Shaping a minibinder against a bacterial thioesterase

The target is a thioesterase from Erythrobacteraceae, or possibly one domain of it. Its binding site is a beta strand with a helix and loops nearby.

Target sequence: MSELLAFGVVQPWDCDVMGHFTVRRYAAVFDDASYQLLWAMTGEPPVAPDGGLGWADVKQVYEYHAEMRAGDLYEITGRPVRLGTSSVTVEYRMQRRGSGDLVASMTSSLVRFDLAARRASPIEGEMRARIEAMLDHSAA

Starting minibinder, 65 residues: SIEIEFEGDFDDEEDFEDTLAEAFDIADELKAEGELDDDDDDLNVVVEVYIKDGKIKKIIVTFRR

The binder's second strand pairs with the target strand, with binder V45, V47, V49 and I51 making backbone hydrogen bonds to target Y64, Y62, Q60 and V58, respectively. The binder's first helix rests against target V23 and R24. All structures and binding effects here are computed estimates that experiments would have to confirm. Each design is built from, and compared with, the best so far, called the incumbent.

Swapping in I51E/I60T is predicted to leave a far weaker binder. Binder I51 lies against target D57, V58 and Q60, while binder I60, in the third strand, has no lasting target contact. The variant cannot be placed reliably. A carboxylate near D57 may be repelled, or threonine may disturb the fold.

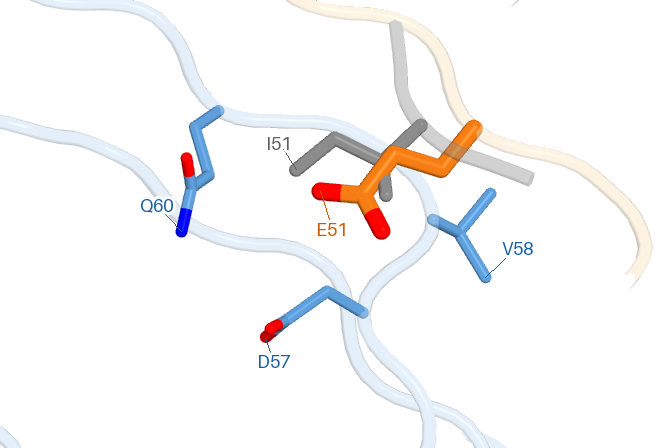
Binder I51E with target D57, V58 and Q60; close-ups show the old side chain gray, the new one orange and target residues blue. Dashes in these pictures mark polar contacts in a single prediction; the text counts only contacts that most of the models share.

The predicted outcome of E17T/Y50E/D53E for engagement of the target is a loss. Binder T17 still touches target R24 but gives up glutamate's salt bridge. Binder E50 loses tyrosine's packing and hydrogen bond with target K59, and only grazes V58. Position 53 brushes target R118 either way, so the other two replacements are likelier causes.

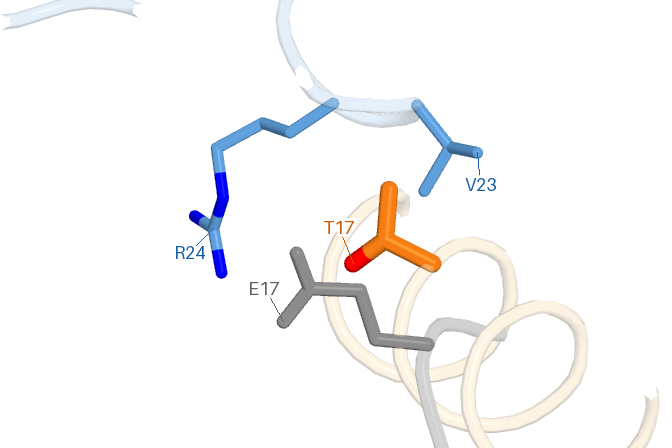
Binder E17T with target V23 and R24.

Computed against the incumbent, E13R/E48L/D53N is about flat for binding. Binder residue 13 leaves target R24 to contact A28 and form a salt bridge with D31. Binder L48 keeps target V61 but loses the K59 salt bridge, and N53 drifts from R118. Elsewhere, binder D18 gains a salt bridge to R24 while Y50 loses its hydrogen bond to K59. Gains and losses may cancel, and the start remains the incumbent.

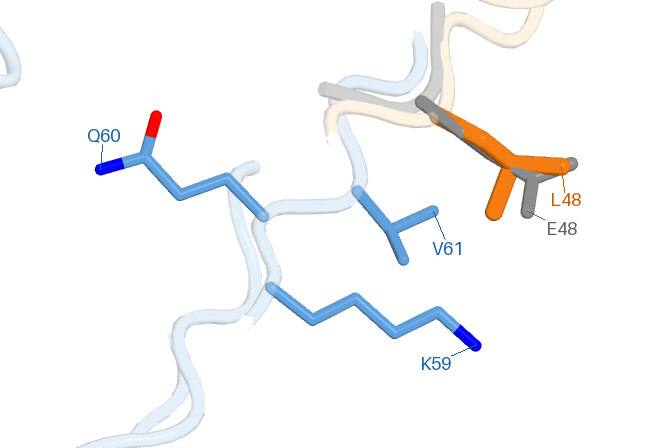
Binder E48L with target K59, Q60 and V61.

In the D42L/V49K design, the modelled interaction is strengthened. Binder K49 keeps the backbone pairing and trades valine's contact with target Y62 for packing and an added hydrogen bond at Q60, whose amide suits a long side chain with a polar tip. Binder L42 grazes target H65, where aspartate had no stable partner. Binder F16 and L43 also reach target Y62 and Y64, and binder D41 pairs with target R69. Neither replacement can take sole credit, and both carry forward.

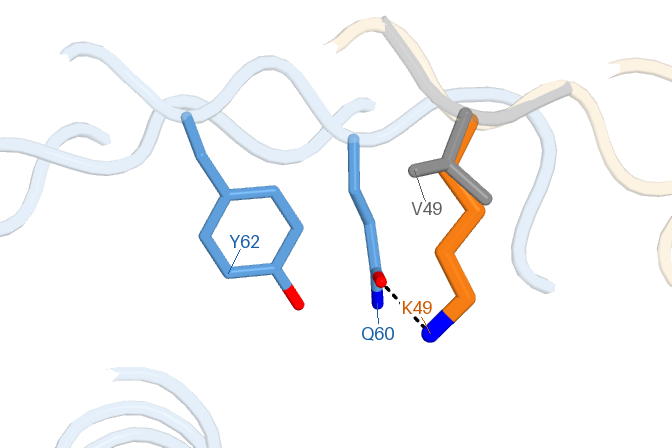
Binder V49K with target Q60 and Y62.

Swapping in V46I/E48A/D53S is expected to weaken binding greatly. In the incumbent, binder V46 rests on target E63, while binder E48 and D53 form salt bridges with target K59 and R118. Removing both charges may be why no dependable complex emerges.

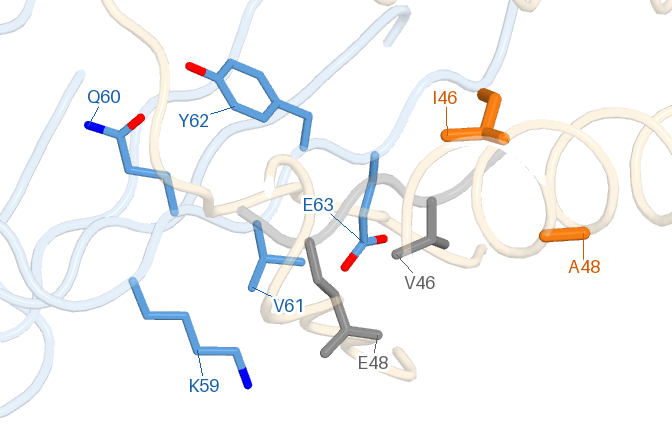
Binder E48A and V46I, laid onto the earlier pose, with target K59 through E63.

For L20E/E48A, the computed outcome is a large loss of engagement. The binder docks differently: residue 20 leaves hydrophobic target V23 for a salt bridge with K59, formerly the partner of binder E48, while A48 merely skims target Y62 and Y64. Moving the negative charge from strand to helix may favor this poorer arrangement.

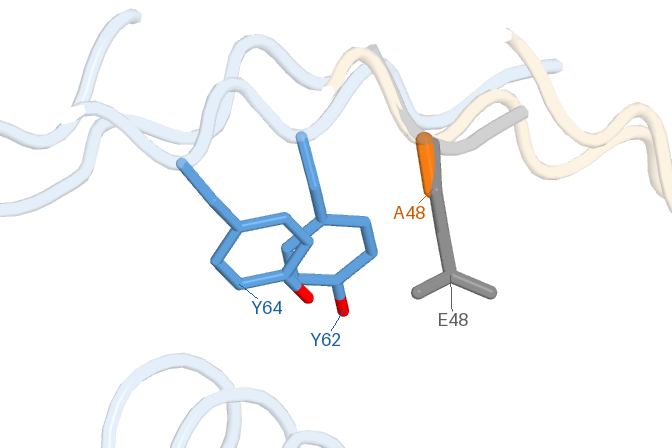
Binder E48A with target Y62 and Y64, the old binder laid onto the new pose.

Against the incumbent, L42M/K49T/Y50L computes as negative for binding. Binder T49 hydrogen-bonds to target Q60 but lacks lysine's packing, and binder L50 touches target K59 without tyrosine's hydrogen bond. Binder M42 only brushes target H65 and A66. The losses along the strand seem to outweigh new contacts from binder F24 and N44 to target Y64.

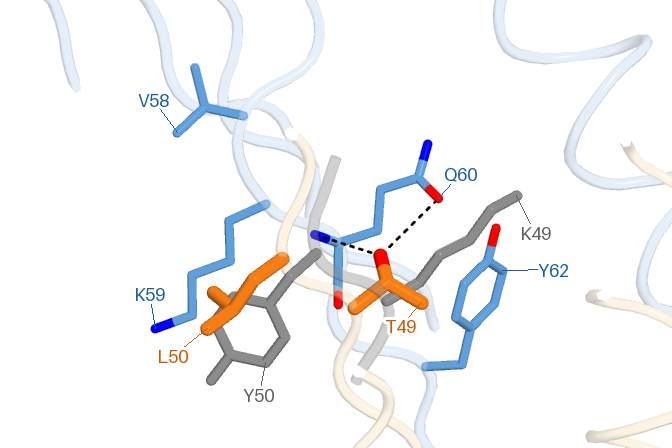
Binder K49T and Y50L with target V58, K59, Q60 and Y62.

In the D18N/E48L design, the predicted interaction is sharply weakened. Binder D18 only grazes target R24, whereas E48 pairs with target K59, and without these acids no trustworthy pose appears. E48L is tolerated in the earlier combination, so that salt bridge alone does not explain the result.

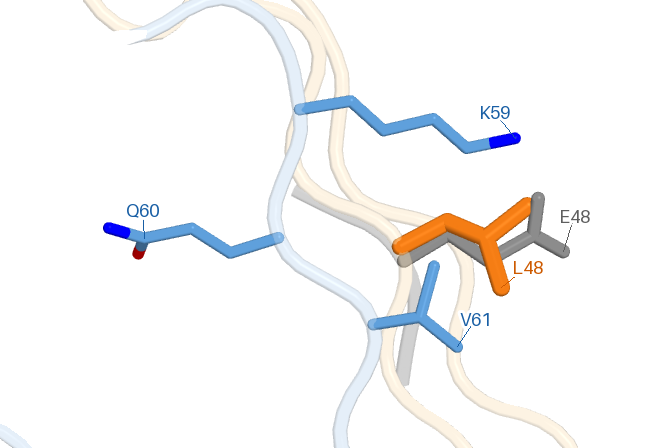
Binder E48L, laid onto the earlier pose, with target K59, Q60 and V61.

Swapping in E17F/V47I is predicted to give a stronger binder. Binder F17 extends its contact from target R24 to A27, and binder E14 picks up a salt bridge to R24. Binder I47 keeps valine's backbone pairing and its contacts with target Y62 and Y64. The larger nonpolar side chains plausibly fill the interface better, although binder F16, L20 and D41 lose contacts. Both replacements join the incumbent.

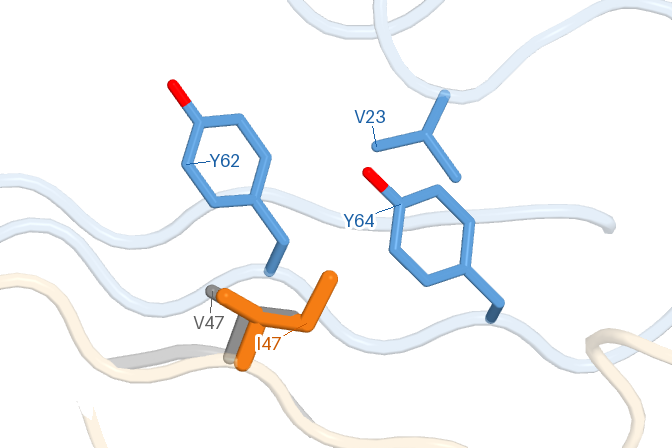
Binder V47I with target V23, Y62 and Y64.

The modelled outcome of F17Y/V45I is a loss of engagement. Binder Y17 keeps target R24 but loses A27, a small nonpolar residue that may suit a ring without a hydroxyl. Binder I45 retains its backbone bond to target Y64, but I47 slips off Y62. Either replacement could be responsible.

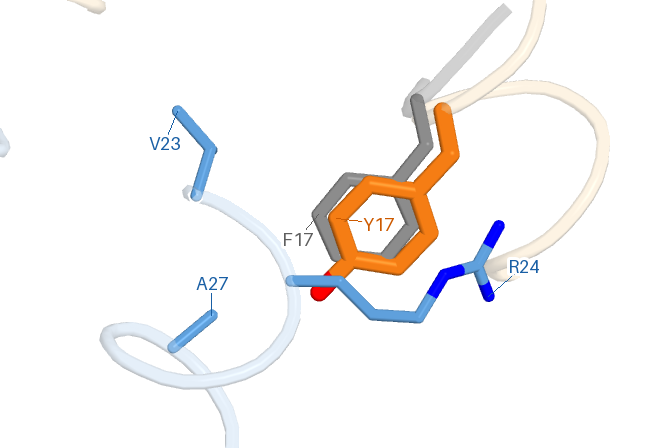
Binder F17Y with target V23, R24 and A27.

Computed against the incumbent, N44L/I47N is strongly negative for binding. Binder N44 pairs through its backbone with target Y64, and I47 nestles against Y62 and Y64. The variant has no convincing bound arrangement, perhaps because a polar amide is a poor substitute for isoleucine against those rings.

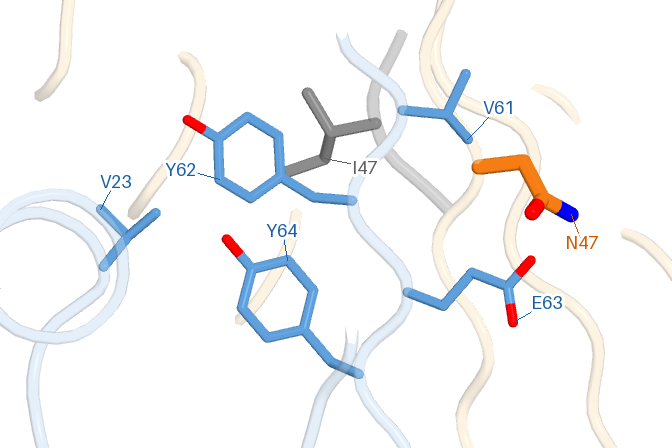
Binder I47N with target V23 and V61 through Y64.

In the E14D/L42D/E48L design, the computed interaction is greatly weakened. Binder L42 by now sits against target V23, Y26, Y64 and E67, and aspartate abandons this largely nonpolar patch. Binder L48 touches target K59 without a salt bridge, while D14 keeps the one to target R24. Binder N44, I47 and Y50 also lose contacts, suggesting that the whole strand loosens.

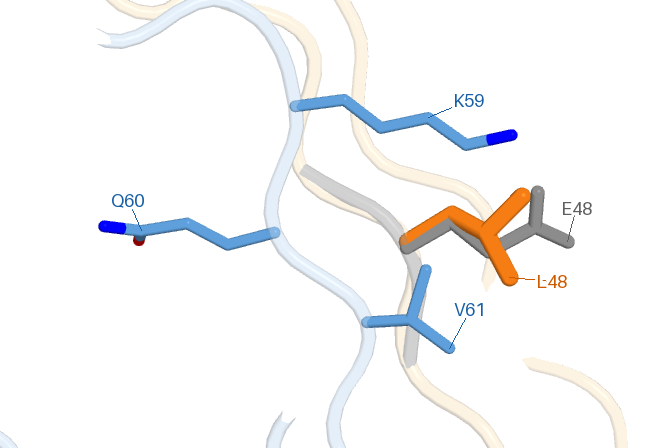
Binder E48L with target K59, Q60 and V61.

Swapping in V45I/I51L is expected to leave a weaker binder. The strand slides out of register, so binder residue 45 pairs with target Y62 instead of Y64, and L51 exchanges target D57 and Q60 for V111 and F113. The shift probably costs the helix its grip, since binder E14 loses its R24 salt bridge and F17 leaves A27.

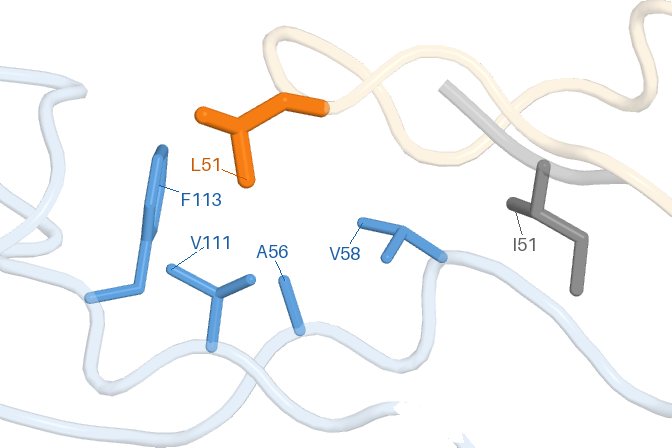
Binder I51L with target A56, V58, V111 and F113, the old binder laid onto the new pose.

For L42H/I51L, the predicted effect on engagement is a loss. Here binder L51 keeps isoleucine's contacts, but H42 loses leucine's hold on the patch around target Y26, and binder I47 leaves target Y62. This points to the more polar histidine, though it is not tested alone.

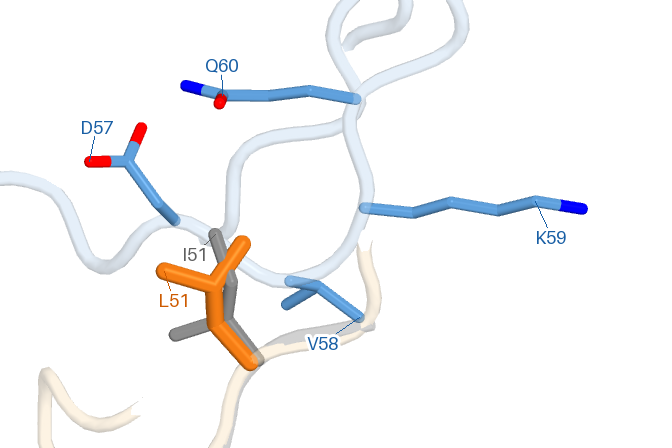
Binder I51L with target D57, V58, K59 and Q60.

Relative to the incumbent, F16M/D40A computes as strongly negative for binding. Binder D40 touches target E67, F16 has no persistent target contact, and the variant cannot be positioned with confidence. The contacts explain little, though F16 may support the binder's own fold.

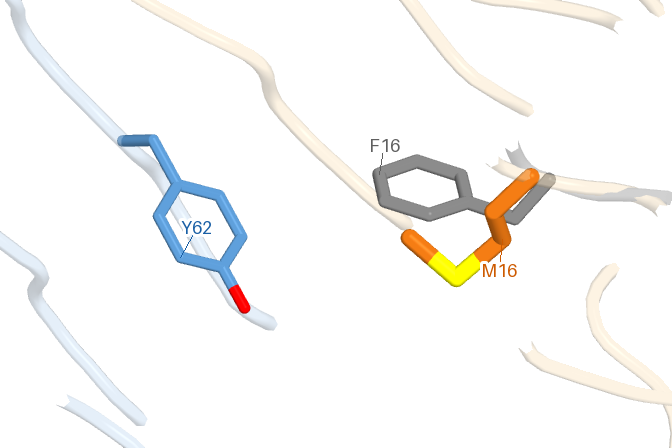
Binder F16M, laid onto the earlier pose, with target Y62.

In the A21E/D41S/R65N design, the predicted interaction is strengthened. Binder D41 lies close to the like charge of target D16, whereas neutral S41 settles against target E67, and binder L43 gains contact with target H65. Binder positions 21 and 65 have no stable target partner before or after. Relief of repulsion is a plausible but unisolated cause, and all three replacements are kept.

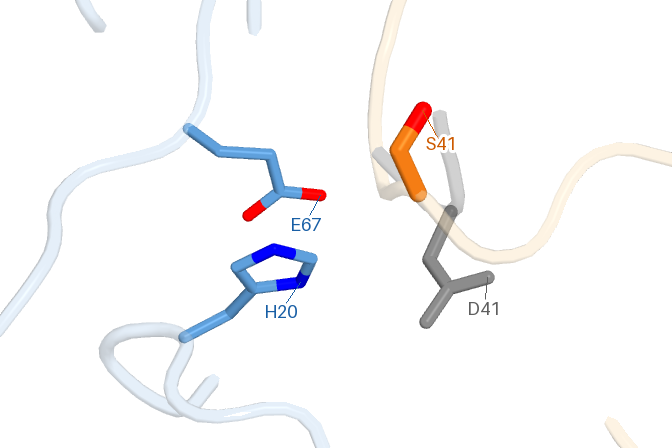
Binder D41S with target H20 and E67.

That design is the overall best. It carries E17F/A21E/D41S/D42L/V47I/V49K/R65N, has a confidently modelled interface and is predicted to bind far better than the start.

Final sequence: SIEIEFEGDFDDEEDFFDTLEEAFDIADELKAEGELDDDDSLLNVVIEKYIKDGKIKKIIVTFRN

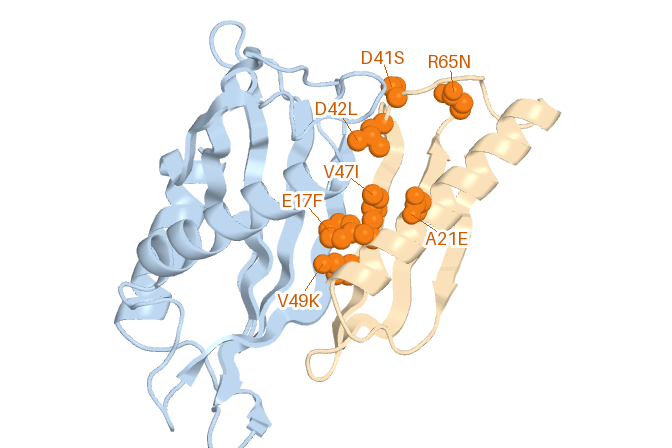
The final complex, target pale blue and binder pale orange, with side chains that differ from the start as orange spheres.

The predictions favor a binder whose residues 44 to 51 pair in register with target V58 to Y64. Along that strand, they favor isoleucine at 47 against the target's tyrosines and at 51 against V58, a long hydrogen-bonding side chain at 49 for Q60, and glutamate at 48 with tyrosine at 50 around K59. Beside it, they favor leucine at binder 42 against target V23, Y26 and Y64, phenylalanine at 17 across R24 and A27, an acid at 14 for R24, and a small neutral residue at 41.

Because the replacements come in groups, each preference is an inference. On that basis, the predictions advise against polar or charged residues at binder 42, 47 and 51, isoleucine at 45, and moving the acid from 48 to 20. Removing E48 is usually costly, and residues with little target contact, such as binder F16 and I60, should not be assumed free to change.